Target, a eukaryotic serine/threonine-protein phosphatase (possibly one domain): MDQLCVFSVSGDIHGQYTDLLRLFEYGGFPPEANYLFLGDYVDRGKQSLETICLLLAYKIKYPENFFLLRGNHECASINRIYGFYDECKRRFNIKLWKTFTDCFNCLPIAAIIDEKIFCCHGGLSPDLQSMEQIRRIMRPTDVPDTGV

Starting design, an 84-residue minibinder: MRRRPIDPFEFALRFAERLRESSDPADQRFLTRLIRLAVKNNYGFVRIDRNHRRSYWPDGRDGSHFRFRSEELDDALREFLERR

In silico complex, binder last:
Amino acid sequence: MDQLCVFSVSGDIHGQYTDLLRLFEYGGFPPEANYLFLGDYVDRGKQSLETICLLLAYKIKYPENFFLLRGNHECASINRIYGFYDECKRRFNIKLWKTFTDCFNCLPIAAIIDEKIFCCHGGLSPDLQSMEQIRRIMRPTDVPDTGV
Amino acid sequence: MRRRPIDPFEFALRFAERLRESSDPADQRFLTRLIRLAVKNNYGFVRIDRNHRRSYWPDGRDGSHFRFRSEELDDALREFLERR
């Protein structure tokens, strides 16, 4: 159980919408509880669209209580193969899948909790450039003025 | 504003049913709008502490001036759930 900052840290969901709802029923729906998801929202399960869209809606509505990191399945080359592309094509069209690809490319790859706990998706293979970018953002001297 | 915010529990229950029944191009336009709003609110690096929860932009801004008002999202969600 993660008790830091009253945040629940969650791993892979893979289109299992009923499991996502059970998670919220147990832990509380936003904004009652705070969540950090580590990625892999799509592929394998049958309800990737419901899953990713609910998560995105909660992120927009509750941006201070809800955080989504990028997993390896939030990548066109992976989710073209493991179910998400086919779900988008079957239920809507490929244009929607490309729109999701743009979104996934913007997802953050890492978070730090209480300046001590570094969180990222274990399936990502961050390069040195990505790690240098994260360290620059995390430097204490770069904290925005609203952080006092 | 006279309209109340959408209850997140009610939204989660109704959202999947509405999306499962979807075959209308308007539903895809709604999803595209949702995705584009999420892109504007979810980028950079995330710093979380006990009293402060923020996304930071690569240029050091905290992203506060890029947030959308919850009324705009609620209006879009109501339209989606109620569309015929």

The binder's first two helices lie across a largely nonpolar, helical face of the target, around target Leu54, Ala57, Ile60, Phe92 and Cys103. Its first strand pairs with target residues Ala110 to Asp114, and its third helix passes target Lys61. All structures and effects here are computed, and none has been confirmed by experiment.

Every edit is to the binder. Each mutant is compared with the reference, the best design up to that point.

## Mutant 1

Pro8Phe/Val39Ile is predicted to bind more tightly. In the first helix, Pro8 meets target Tyr58 and Tyr62; the phenylalanine gives up a backbone hydrogen bond to Tyr58 but spreads across target Ala57, Tyr58 and Lys61. Loop residue 39 keeps target Cys103 and exchanges Cys106 for Asp102. Added nonpolar surface plausibly helps, though the edits cannot be credited separately. This becomes the reference.

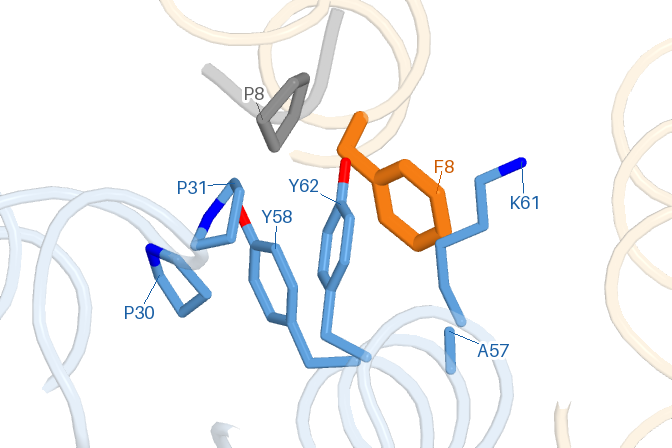
Pro8Phe beside target Ala57, Tyr58, Lys61 and Tyr62, with the old side chain gray, the new orange and target residues blue. Only one of the repeated predictions is pictured each time, with dashes for its possible hydrogen bonds; the discussion ignores those that don't recur across predictions.

## Mutant 2

Phe9His/Arg50Pro leaves predicted binding essentially unchanged. Histidine preserves the first helix's ring contact with target Phe29. In the loop after the first strand, proline loses the salt bridge and backbone hydrogen bond to target Asp114, yet still rests against target Cys5, Ile113 and Asp114. Those bonds seem dispensable here, unless the edits offset each other. Neither edit is kept.

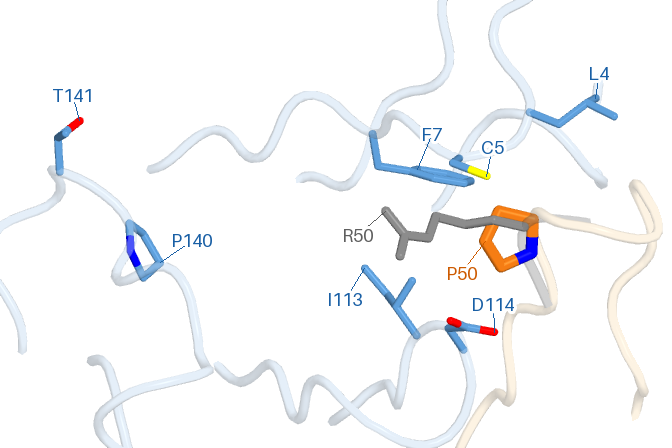
Arg50Pro near target Cys5, Ile113 and Asp114.

## Mutant 3

For Arg4Ile/Leu31Glu/Ile35Leu the predicted effect is strongly negative, and the binder cannot be placed reliably. Arg4 has no lasting contact, but in the second helix Leu31 covers target Phe92 and Leu96, and Ile35 meets target Thr99, Phe100 and Cys103. Burying a carboxylate in this oily patch is the likeliest cost.

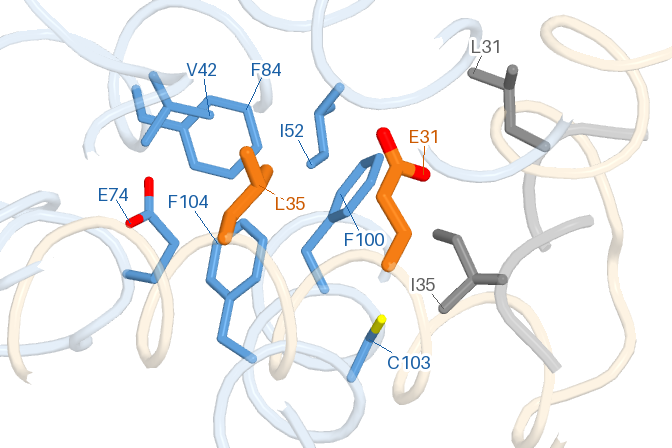
Leu31Glu/Ile35Leu laid onto the earlier pose, near target Phe100 and Cys103.

## Mutant 4

Arg4Trp/Ala16Met/Arg53Thr is predicted to bind much worse. Residue 4 stays off the target. Ala16, in the first helix, sits against target Tyr17, whereas methionine only grazes target Gln47 and Glu50, perhaps for lack of room. In the second strand, Thr53 trades a hydrogen bond to the backbone of target Leu4 for contact with target Phe67.

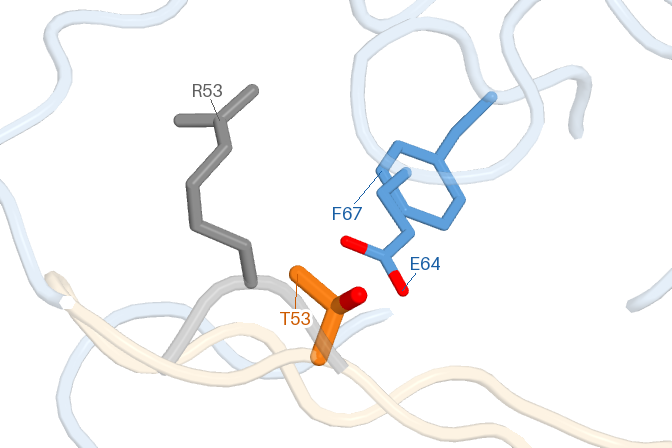
Arg53Thr near target Glu64 and Phe67, with the old binder laid onto the new pose.

## Mutant 5

Ala12Leu/Leu19Asp/Ala38Trp has a large negative predicted effect and yields no dependable model of the complex. In the reference, Ala12 lies against target Leu54, Ala38 against target Leu56 and Ile60, and the backbone of Leu19 bonds to target Arg91. Enlarging closely fitted alanines may push the helices off the target, and aspartate is also a poor helix former.

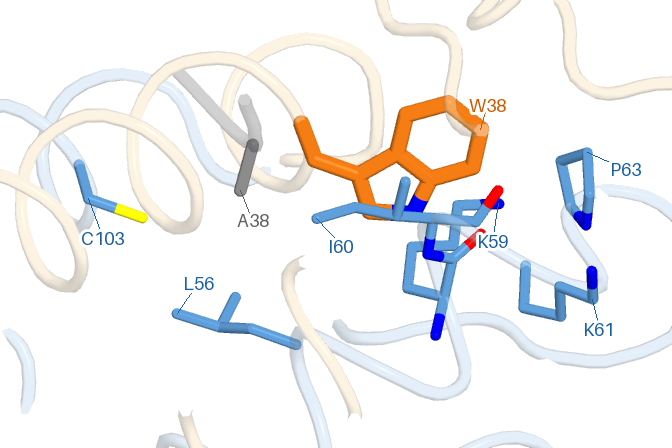
Ala38Trp laid onto the earlier pose, near target Leu56 and Ile60.

## Mutant 6

With Arg4Lys/Gly44Tyr/Arg53Gln the predicted effect is neutral. Gly44, just before the first strand, skims target Pro108 to Ala110; tyrosine adds packing and a backbone hydrogen bond with target Ile109. Gln53 lets go of target Leu4, and Lys4 remains free. The changes may be minor or may cancel, and the reference stands.

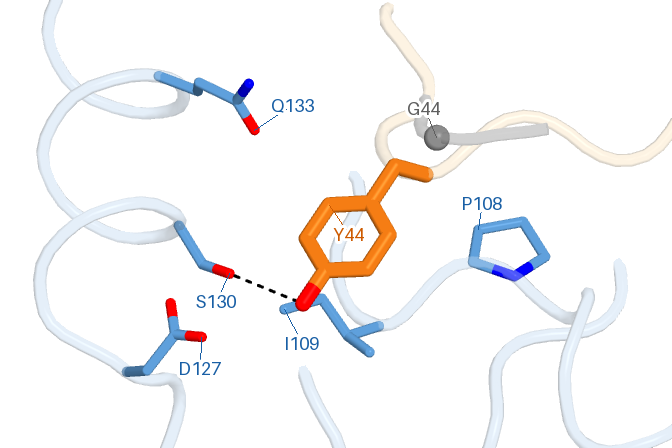
Gly44Tyr beside target Pro108 and Ile109.

## Mutant 7

Arg3Tyr/Leu37His/Asp74Gly is predicted to bind far more weakly, with no trustworthy placement. Arg3 has no stable partner, and Leu37 only brushes target Ile60. Glycine removes the salt bridge from Asp74 to target Lys61 and may loosen the third helix, but the individual costs are unknown.

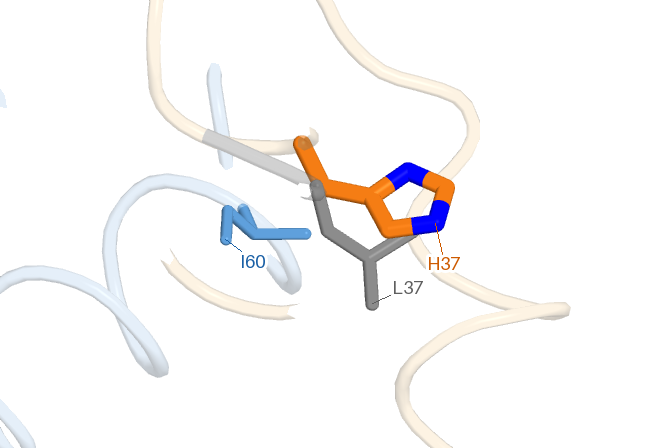
Leu37His near target Ile60.

## Mutant 8

Asp27Asn/Val46Tyr/Gly63Arg is predicted to bind worse. Residue 27 still touches target Phe92, and residue 63 stays clear. In the first strand, Tyr46 retains valine's backbone pairing and contacts with target Phe67, Pro108 and Ala111, and also reaches target Lys59, Leu68 and Leu69. These richer contacts do not explain the decline, though the large ring may strain the fit.

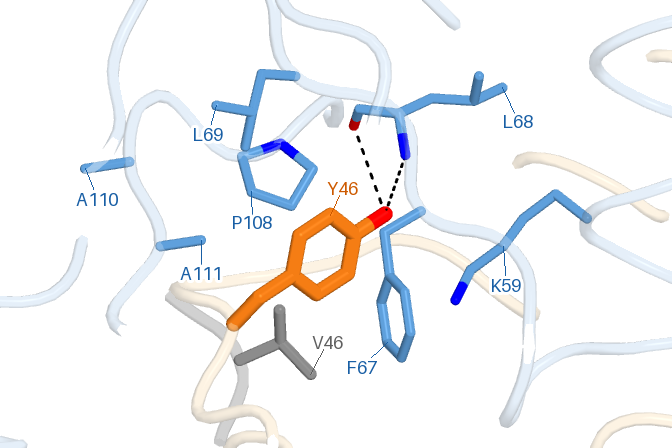
Val46Tyr among target Lys59, Phe67, Leu68, Leu69 and Pro108.

## Mutant 9

For Phe9His/Asn51Arg/His65Tyr the predicted effect is strongly positive. His9 keeps target Phe29, loop residue 51 goes from no contact to grazing target Met1 and Asp114, and residue 65 in the third helix stays off the target. Elsewhere, binder Ser55 gains hydrogen bonds to target Glu64, although binder Asp62 also nears that like charge. The edited residues' own contacts hardly explain the gain, which may come from better seating of the second strand. All three edits enter the reference.

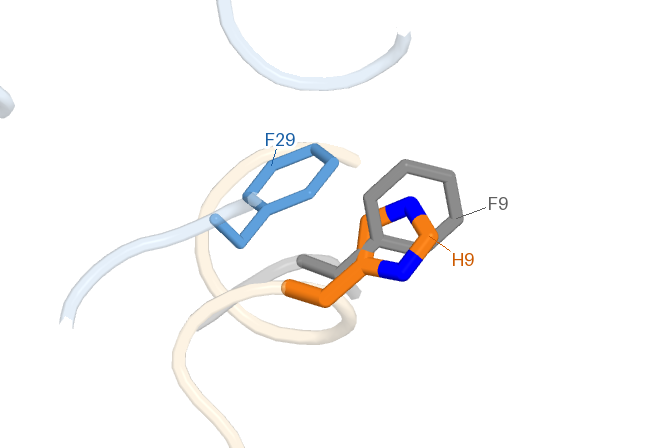
Phe9His beside target Phe29.

## Mutant 10

Asp24Leu/Ser55Tyr is predicted to bind more weakly. Loop residue 24 remains at the fringe of target Phe92. Tyr55 bonds to the backbone of target Pro63 and still touches Phe67, but the hydrogen bonds from residue 55 and binder Ser64 to target Glu64 disappear. A small hydroxyl side chain probably suits this polar spot better.

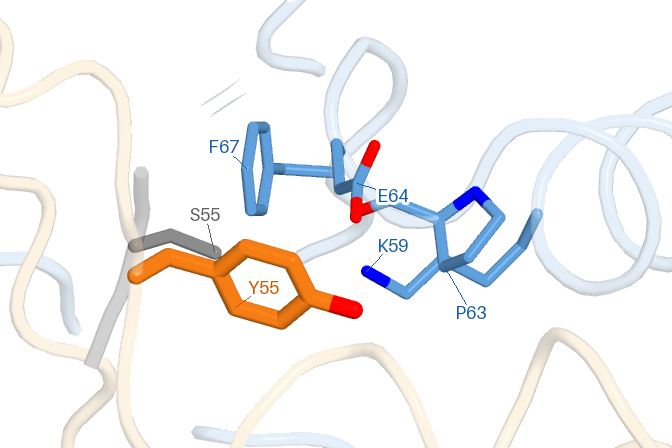
Ser55Tyr near target Pro63, Glu64 and Phe67.

## Mutant 11

The predicted effect of Arg53Gly/Ser70Ala is negative. Residue 53 contacts the target only faintly before and after, yet nearby Ser55 loses its bonds to target Glu64, perhaps because glycine loosens the strand. In the third helix, Ala70 touches target Lys61 but cannot form serine's hydrogen bond.

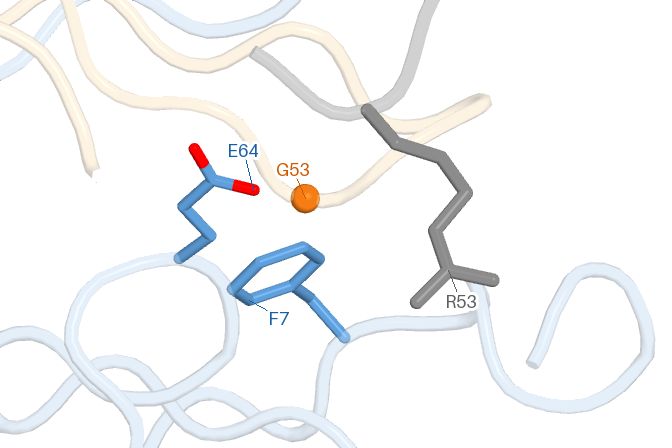
Arg53Gly near target Phe7 and Glu64, with the old binder laid onto the new pose.

## Mutant 12

Ala12Leu/Gln28Glu/Gly44Val is predicted to bind much more weakly. Leu12 reaches target Phe29 but forfeits the backbone hydrogen bond to target Tyr17. In the second helix, Glu28 keeps target Phe92 while losing Leu96 and the hydrogen bond to Asn93, possibly for want of glutamine's amide donor. Val44 pairs with target Ile109 but no longer with Ala110, as Gly44 does in the current reference.

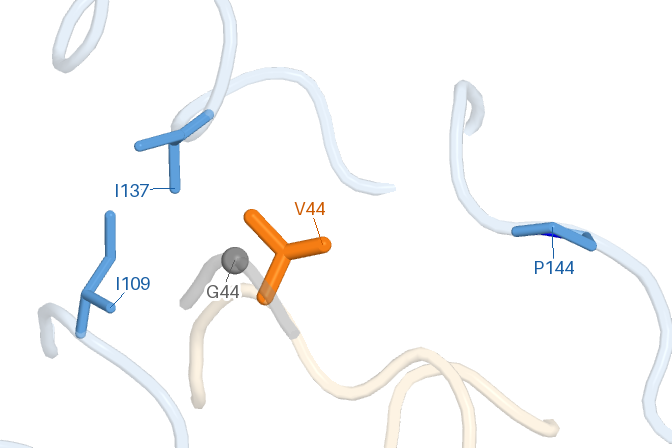
Gly44Val near target Ile109 and Ile137.

## Mutant 13

Ile39Trp/Gly63Leu has a sharply negative predicted effect. Trp39 abandons target Asp102 and Cys103, suggesting that the indole is too large for this site. Leu63 loses glycine's light contact with target Pro63 and Glu64, and nearby binder Phe66 leaves target Lys59 and Ile60.

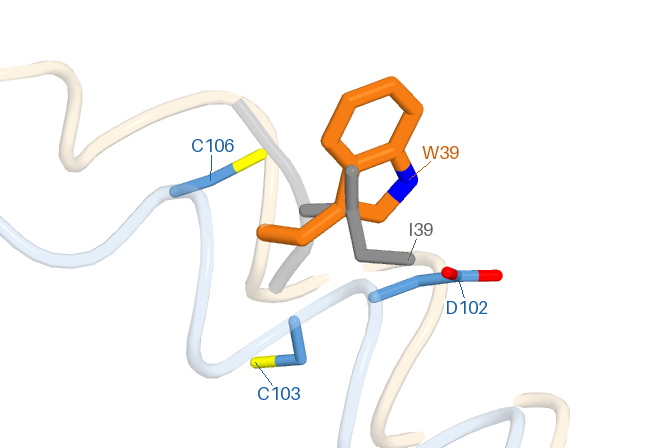
Ile39Trp near target Asp102, Cys103 and Cys106.

## Mutant 14

Arg50Thr/Ser55Ala is predicted to bind worse. Thr50 replaces the salt bridge to target Asp114 with a hydrogen bond and loses target Cys5 and Ile113. Ala55 keeps only its backbone bond to target Glu64. Since the Arg50Pro mutant tolerates losing the salt bridge, reduced packing or the missing hydroxyl at 55 is a likelier cause.

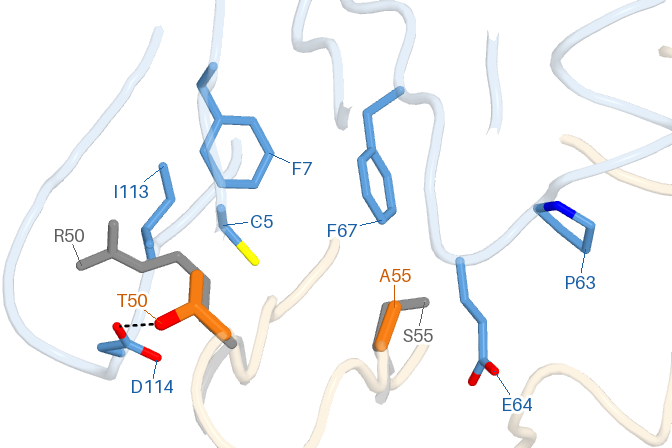
Arg50Thr/Ser55Ala near target Cys5, Glu64, Phe67, Ile113 and Asp114.

## Mutant 15

For Phe11Tyr/Phe15Lys the predicted effect is negative. These first-helix rings cover target Leu54, and target Glu50 and Cys53, respectively. Neither replacement holds a contact, even with Glu50 available to lysine, and binder Ala12 slips off target Tyr17 and Leu54. This face apparently prefers nonpolar packing.

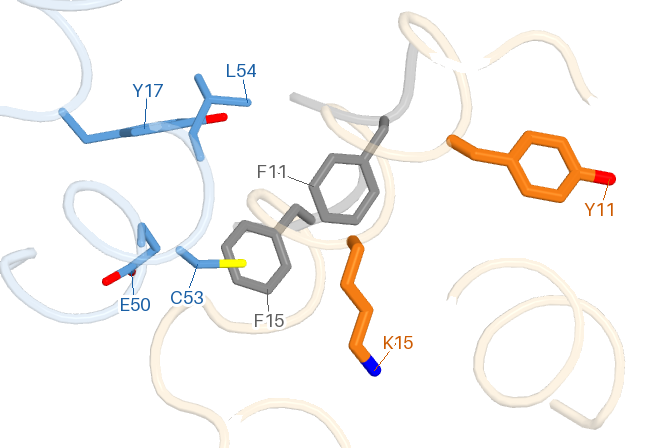
Phe11Tyr/Phe15Lys near target Glu50, Cys53 and Leu54.

## Mutant 16

Phe15Glu/Asp24Ser/Arg51Lys is predicted to bind far worse, and the binder shifts. Glu15 loses target Glu50 and Cys53, while binder Phe11 and Ala12 leave target Leu54. Replacing a ring with an acid beside Glu50 plausibly drives this. Ser24 stays peripheral, and Lys51 moves from target Met1 and Asp114 to Leu4.

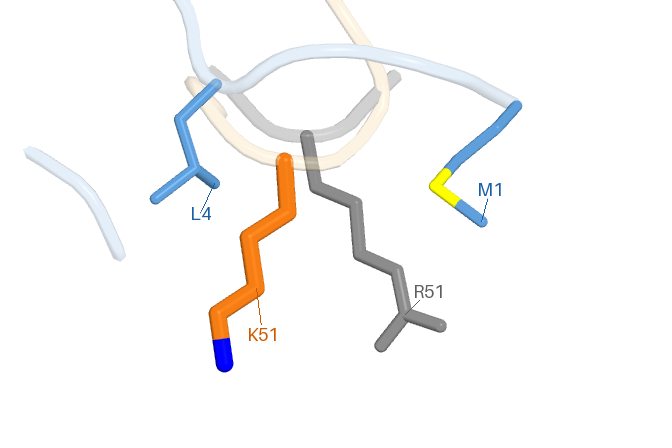
Arg51Lys near target Met1 and Leu4.

## Mutant 17

Ala12Leu/Gly44Leu/Phe66Leu is predicted to bind more weakly. Leu12 again gains target Phe29 and loses the bond to Tyr17. Leu44 reaches target Ile137 but drops its pairing with Ala110. In the third helix, the smaller Leu66 keeps target Pro63 but not Lys59 or Ile60. Every mutant with Leu12 fares worse, which suggests crowding, although that edit is never tested alone.

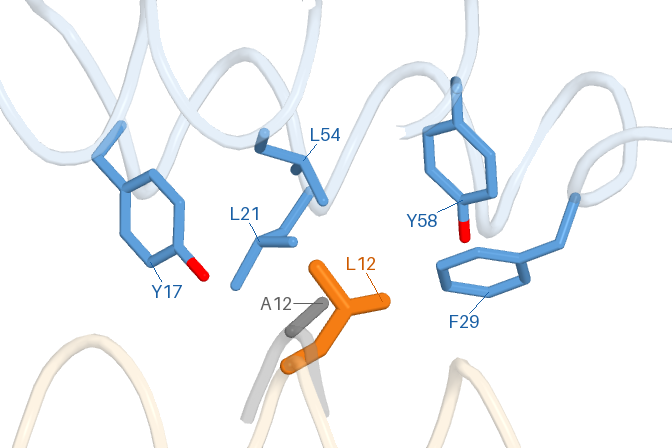
Ala12Leu near target Tyr17, Phe29 and Leu54.

## Mutant 18

The predicted effect of Arg20Lys/Arg50Glu/Ser70Trp is strongly negative. Residue 20 still only skirts target Arg91. Glu50 in the binder loses arginine's packing and bonds to target Asp114 and ends up near target Asp2, so repulsion is a plausible cost. Trp70 leans on target Lys61 without serine's hydrogen bond, and binder Ser55 releases target Glu64.

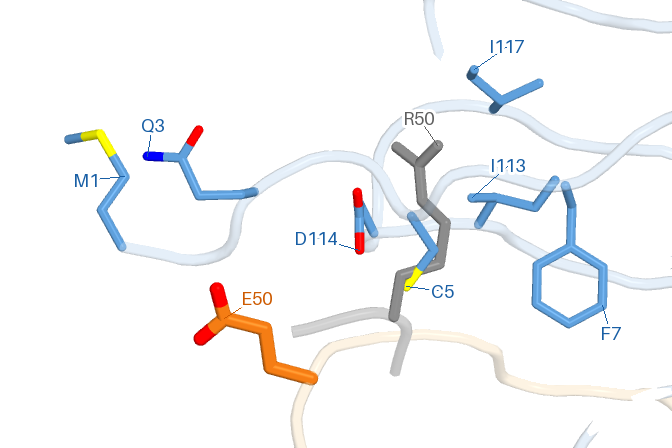
Arg50Glu near target Cys5, Phe7, Ile113 and Asp114.

## The resulting design

The best design is mutant 9, which carries Pro8Phe/Phe9His/Val39Ile/Asn51Arg/His65Tyr. It is predicted to bind far better than the starting design, with a confidently modelled interface.

Its sequence: MRRRPIDFHEFALRFAERLRESSDPADQRFLTRLIRLAIKNNYGFVRIDRRHRRSYWPDGRDGSYFRFRSEELDDALREFLERR

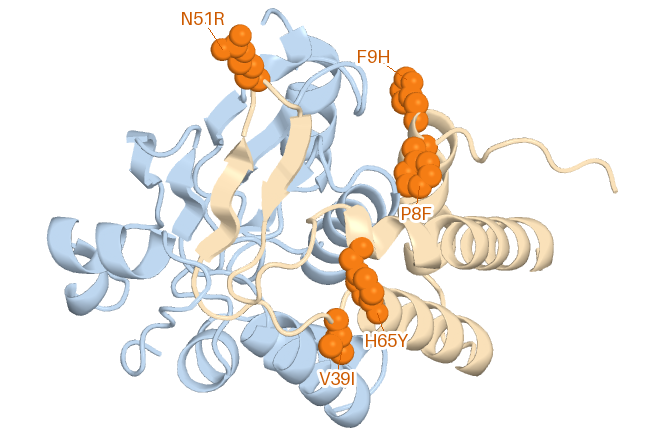
The final complex, with the target pale blue, the binder pale orange and side chains that differ from the start as orange spheres.

Because the edits come in groups, preferences at single positions are inferences. On the target's helical face, the predictions favor phenylalanine at binder positions 8, 11 and 15, alanine at 12, 16 and 38, and medium aliphatic side chains at 31, 35 and 39, with Gln28 bonding to target Asn93. Along the target's strand, they favor intact backbone pairing through binder residues 44, 46 and 48, with compact valine at 46 and a side chain at 50 that reaches target Cys5 and Ile113.

At the rim, they favor binder Ser55 facing target Glu64, Phe66 over target Lys59 and Ile60, and Ser70 and Asp74 facing target Lys61. His9, Arg51 and Tyr65 are favored as a set. They disfavor charge at binder positions 15 and 31, an acid at 50, bulky replacements at 12, 38, 39 and 55, and glycine at 53 or 74.